User: A lone phenylalanine stands out in the mostly helical binding site of this target, a bacterial HTH domain-containing protein.

The target sequence is: MGHKTKRILYIYKKLLSNHHVNVKHMAQFFNTNTRTIQRDIQDIKSFLNEQNQTILYEKTTCNYYIAYKNAFDDDYIQTNVTYEMTYQVYRQINKQYDTYIIQKNRQTIKVVLAIPRADAINLCFMYRKSLRMISPEILVKNFSQELSQLQNNYILKTI

The starting minibinder is: QRELTEEDAANLLRLLLRLFREELARSGSASSAEWARFARIIEEFVRYFQSGDFDAFLDFLDDQ

How do they meet?

Model: Every structure and binding outcome here comes from computation, with nothing measured. The binder's first helix lays Leu12, Leu15, Leu16 and Leu19 across a target patch around Ile8, Leu9 and Tyr12, while its Arg14 and Arg18 meet that phenylalanine, Phe47. Its third helix covers target Lys6, Tyr10 and Lys13. Each step mutates the baseline, the best binder so far.

User: What happens with histidine in place of Phe57 and glutamine in place of Asp59?

Model: The pair is predicted to bind worse. The original third-helix residues graze target Leu9 and Lys6, respectively, and neither replacement keeps a steady contact. Binder Asp62 also loses its salt bridge to target Lys6. Either mutation could be responsible.

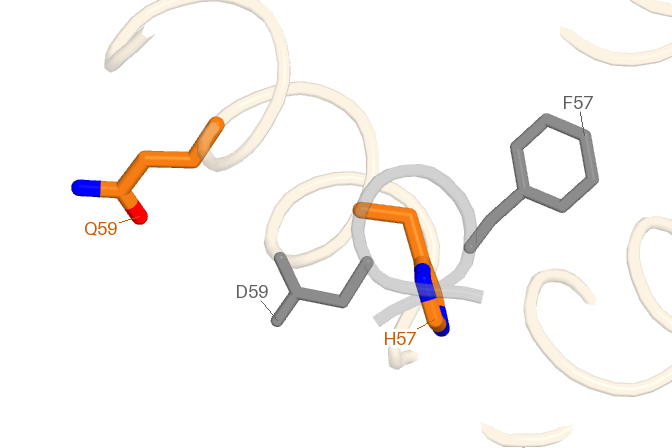
Histidine in place of Phe57 and glutamine in place of Asp59, old side chains gray and new orange, with no target residue (blue elsewhere) near enough to draw. Only one of the repeated predictions is pictured each time, with dashes for its possible hydrogen bonds; only those that persist from model to model count as bonds in the text.

User: And tryptophan in place of both Asn11 and Leu19?

Model: That makes a far poorer predicted binder. On the first helix, Asn11 rests against target Tyr12, and Leu19 against target Thr5 and Ile8. The variant has no reliable pose, so crowding by the large rings is only a possible explanation.

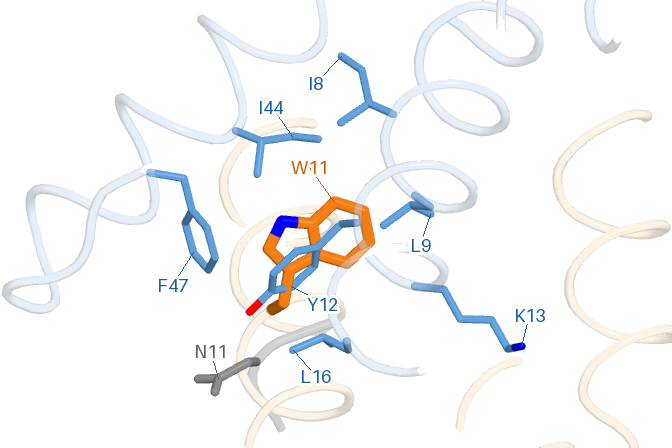
Tryptophan in place of Asn11, laid onto the earlier pose near target Tyr12, Leu16 and Phe47.

User: What about glutamine in place of the binder's Leu16?

Model: It is expected to hurt badly. This first-helix leucine lies against target Leu9, and with glutamine the binder cannot be placed confidently. A polar amide probably suits that hydrophobic surface poorly.

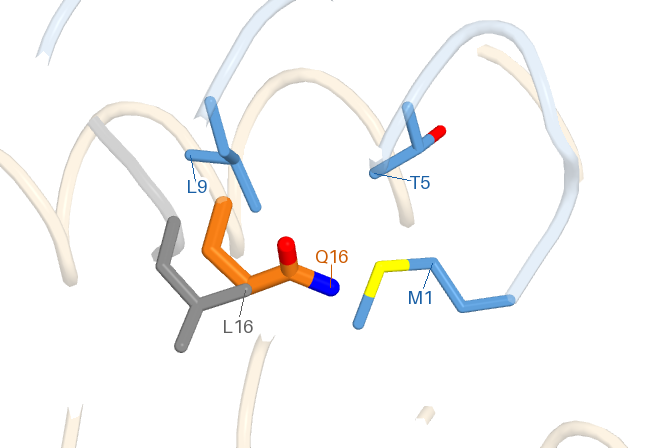
Glutamine in place of Leu16, with target Met1, Thr5 and Leu9.

User: How about glycine in place of Arg14 and tyrosine in place of Asp62?

Model: Predicted binding is far worse. Glycine keeps little of the arginine's contact with target Phe47 and may loosen the first helix. Tyrosine touches target Lys6, Tyr10 and Phe30 but gives up the salt bridge to Lys6. The pose shifts, with binder Leu15 leaving target Ile8 and binder Arg18 gaining a hydrogen bond to target Ser46. The mutations' effects cannot be separated.

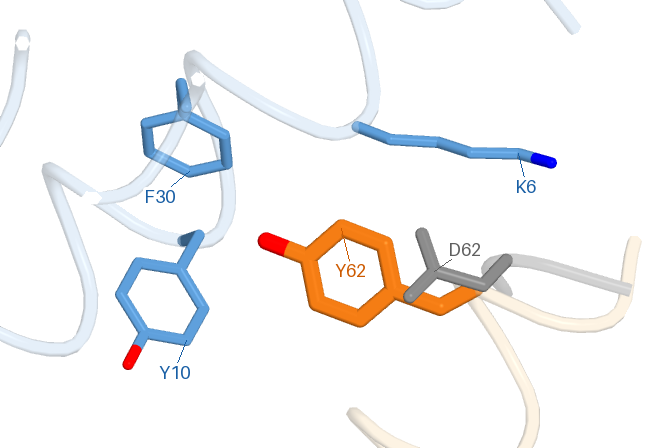
Tyrosine in place of Asp62, with target Lys6, Tyr10 and Phe30.

User: What does arginine in place of Ile42 do?

Model: It is predicted to bind better, and becomes the baseline. Neither side chain at this second-helix position steadily touches the target. Elsewhere, binder Arg18 gains a hydrogen bond to target Ser46, and binder Leu61 meets target Met1. The benefit may be indirect, through how the helices settle.

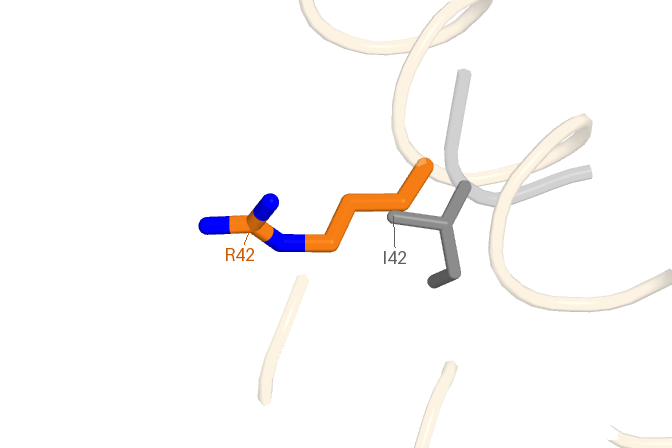
Arginine in place of Ile42, with no target residue close enough to draw.

User: And aspartate in place of Gln1?

Model: Predicted binding is about the same, so glutamine stays. In the binder's opening loop, it touches target Asn18. Aspartate keeps that contact, reaches target Ser17 and forms a salt bridge with target Lys14. A charge pair at a flexible, water-exposed end may be worth little.

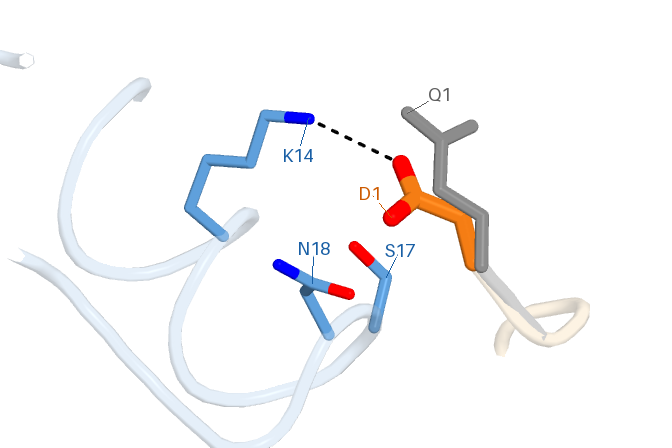
Aspartate in place of Gln1, with target Lys14, Ser17 and Asn18.

User: What comes of tyrosine in place of Arg18?

Model: This mutation is expected to hurt. From the first helix, arginine hydrogen-bonds to target Ser46, lies against Phe47 and pairs with Glu50. Tyrosine touches the same residues without the hydrogen bond or salt bridge, and binder Leu12 loses target Leu16. Arginine's polar, charged tip seems to matter here.

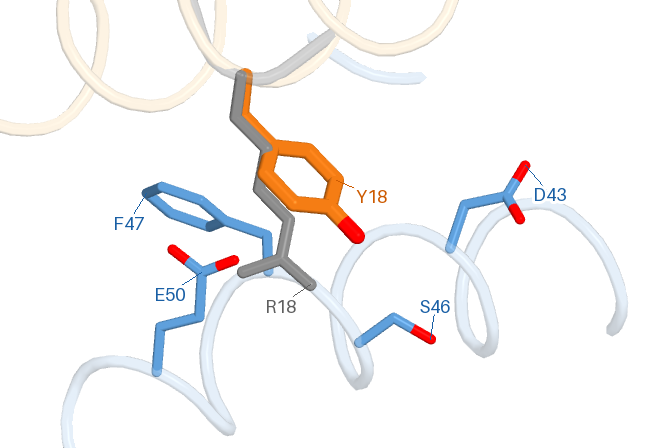
Tyrosine in place of Arg18, with target Ser46, Phe47 and Glu50.

User: Suppose a step puts glutamine in place of Leu15 and serine in place of Asp62?

Model: The result is a much poorer predicted binder. Leu15 nestles among target Ile8, Leu9, Tyr12 and Phe47, while Asp62 pairs with target Lys6. No trustworthy pose emerges for the variant. Making the hydrophobic center polar is a plausible cause, though the lost charge may contribute.

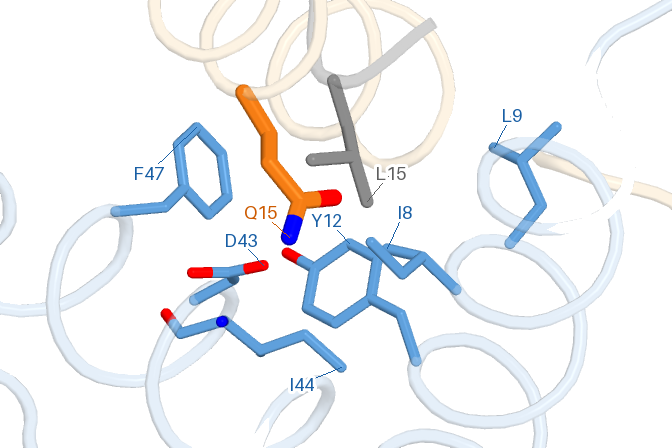
Glutamine in place of Leu15, with target Ile8, Leu9, Tyr12 and Phe47.

User: What about isoleucine in place of Leu4?

Model: The prediction hardly moves, and leucine stays. This loop residue rests on target Lys13, Leu16 and Ser17, which isoleucine only brushes. Close packing there appears dispensable.

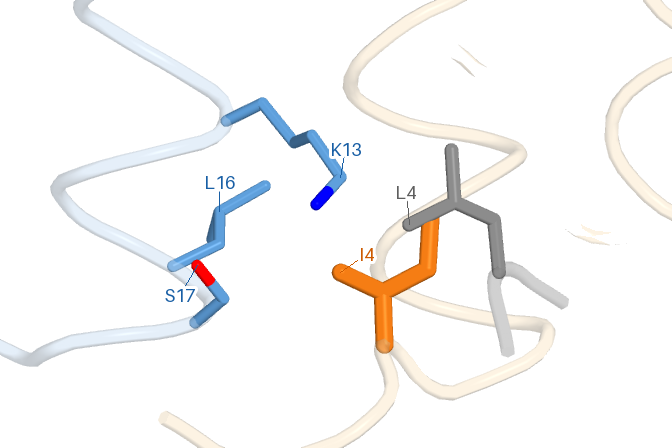
Isoleucine in place of Leu4, with target Lys13, Leu16 and Ser17.

User: And glutamine in place of Glu7?

Model: It is expected to make little difference, and is not kept. Neither residue has a lasting target contact from this first-helix position, which may explain why the charge can go.

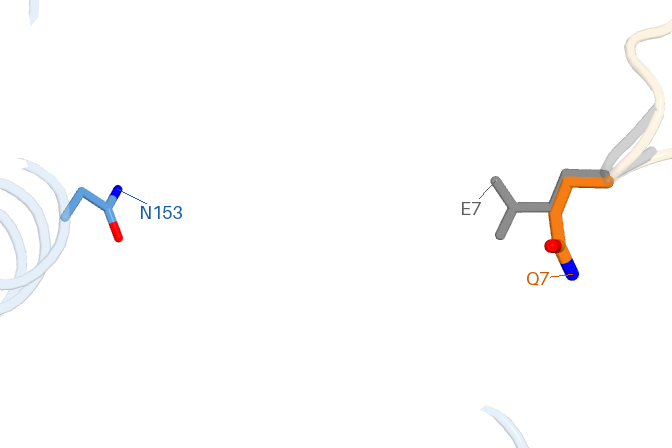
Glutamine in place of Glu7, with target Asn153.

User: How does leucine in place of Arg37 fare?

Model: It is predicted to bind far worse. The second-helix arginine only skims target Met1, and leucine holds no steady contact. Binder Leu15 also loses target Ile8, but these small changes do not explain so large a drop.

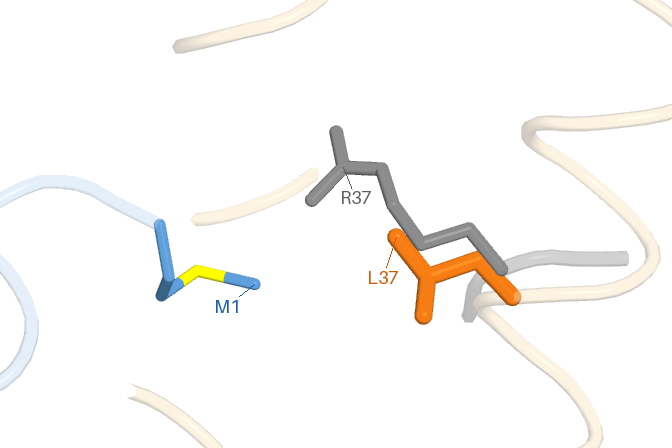
Leucine in place of Arg37, with target Met1.

User: What if aspartate in place of Gln1 comes with alanine in place of Arg14?

Model: Predicted binding stays about level, so the baseline stands. Aspartate again pairs with target Lys14, and alanine still lies against target Phe47. Position 14 apparently can do without a long, charged side chain. Unlike the earlier glycine, alanine favors a helix and offers the ring a methyl group.

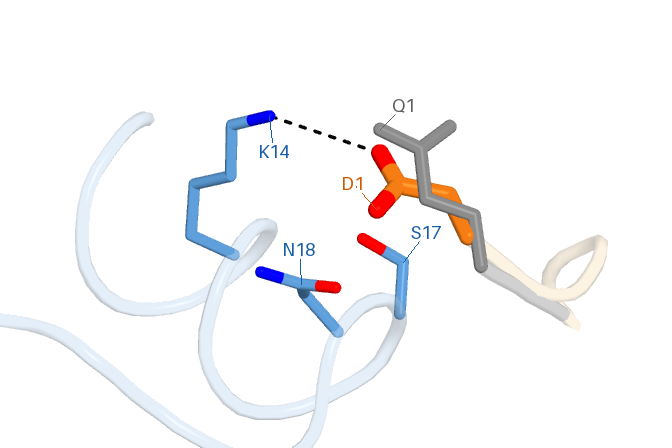
Aspartate in place of Gln1, beside target Lys14, Ser17 and Asn18.

User: And methionine in place of Phe20?

Model: That gives a poorer predicted binder. Both the ring and the flexible methionine reach target Met1 from the first helix, so the contacts leave the decline unexplained.

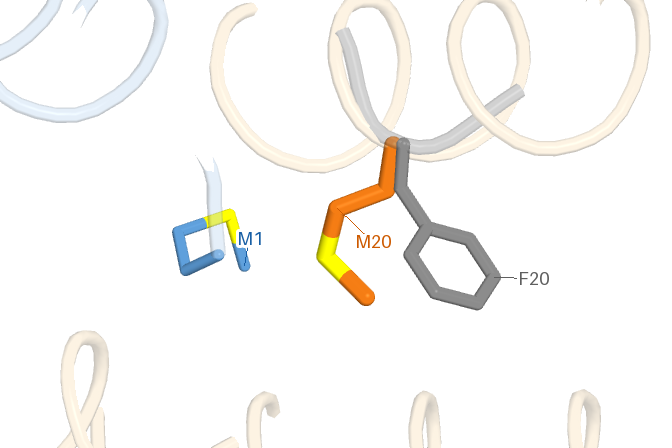
Methionine in place of Phe20, with target Met1.

User: What about glutamine in place of Phe20 with valine in place of Leu61?

Model: Together they are predicted to bind about as well as the baseline, and neither is kept. Glutamine still meets target Met1. On the third helix, Leu61 rests on that same residue, whereas the shorter valine grazes it and target Thr5. Binder Arg2, Glu7 and Leu13 gain contacts with target His19, Pro136 and Tyr100, respectively, perhaps offsetting a loss. In this combination, position 20 needs no ring.

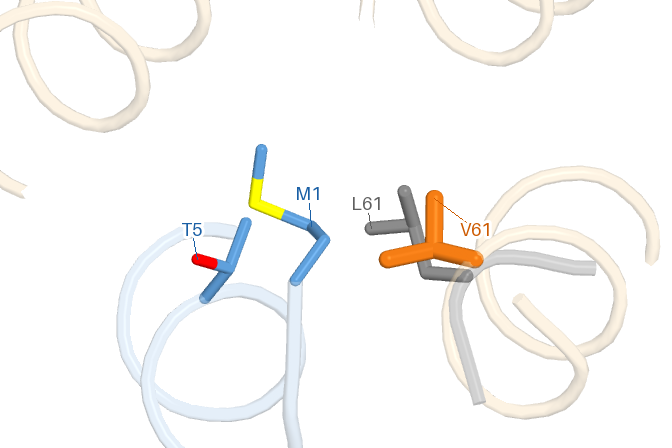
Valine in place of Leu61, with target Met1 and Thr5.

User: What follows from serine in place of Arg18 and tyrosine in place of Phe54?

Model: This step is expected to hurt greatly. Serine loses the bonds to target Ser46 and Glu50 and scarcely reaches Phe47. On the third helix, Phe54 covers target Leu9, Tyr10 and Lys13, while tyrosine retains only Lys13. The drop fits the earlier cost of replacing Arg18, but neither mutation is isolated.

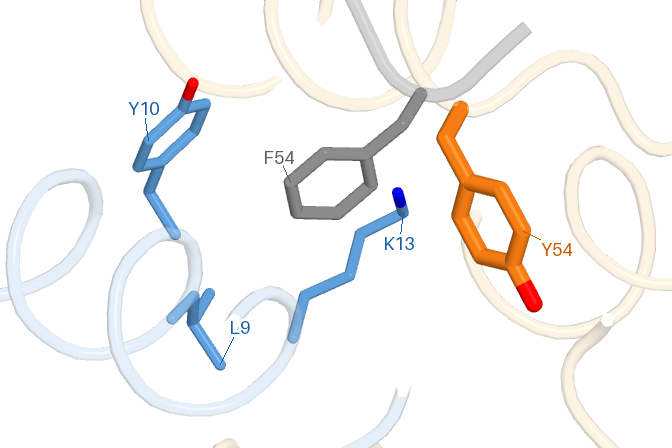
Tyrosine in place of Phe54, with target Leu9, Tyr10 and Lys13.

User: And histidine in place of Asn11 with phenylalanine in place of the binder's Leu16?

Model: They are predicted to bind much worse. Histidine keeps the contact with target Tyr12. Phenylalanine spreads beyond target Leu9 to Met1 and Thr5, while binder Leu15 loses target Ile8. The extra bulk may disturb how the first helix sits, though either mutation could be the cause.

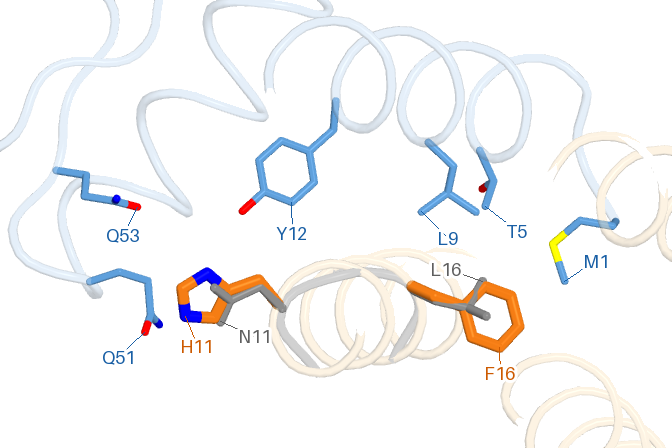
Histidine in place of Asn11 and phenylalanine in place of Leu16, with target Met1, Thr5, Leu9 and Tyr12.

User: How about tyrosine in place of Glu23 and methionine in place of Phe54?

Model: The pair is expected to help, and both join the baseline. On the first helix, tyrosine settles against target Met1, which glutamate hardly reaches, and a ring plausibly suits that nonpolar side chain. Methionine keeps target Lys13 but leaves Leu9 and Tyr10, while neighboring binder Asp55 gains a salt bridge to Lys13. Binder Leu61 moves from target Met1 to Thr5. Binder Leu15 loses target Ile8 here too, so that loss alone is unlikely to explain the earlier drops. Neither mutation can take sole credit.

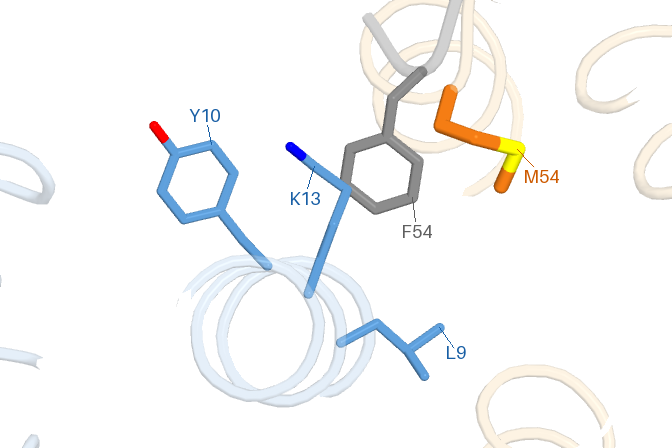
Methionine in place of Phe54, with target Leu9, Tyr10 and Lys13.

User: Which design comes out best overall?

Model: The one with arginine in place of Ile42, tyrosine in place of Glu23 and methionine in place of Phe54. It is predicted to bind far better than the start, with a confidently modelled interface.

Its sequence is: QRELTEEDAANLLRLLLRLFREYLARSGSASSAEWARFARIREEFVRYFQSGDMDAFLDFLDDQ

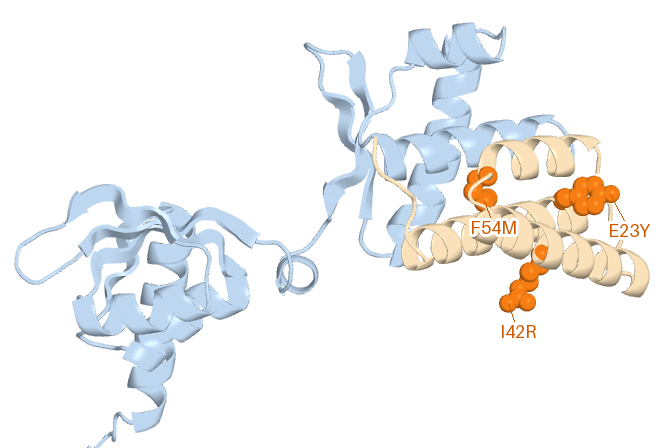
The whole final complex, target pale blue and binder pale orange, with side chains that differ from the start as orange spheres.

User: What does this target want from a binder?

Model: The predictions favor a helix with leucines at 12, 15, 16 and 19 over the target patch around Leu9 and Tyr12, though only position 16 is tested alone. They also favor arginine at 18, spanning target Ser46, Phe47 and Glu50.

Along the third helix, the favored design sets acids against lysines, with binder Asp55 pairing with target Lys13 and binder Asp59 with target Lys6. Binder Tyr23 and Met54 are favored as a pair, as are arginines at 37 and 42 despite little direct contact. Binder positions 1, 4 and 7 tolerate the mutations tried, and 14 accepts alanine alongside Asp1.

The predictions argue against polar or bulky aromatic replacements in the central leucine row, against giving up Arg18, and against methionine alone at 20. Extra contacts at the edges do not by themselves make a better predicted binder.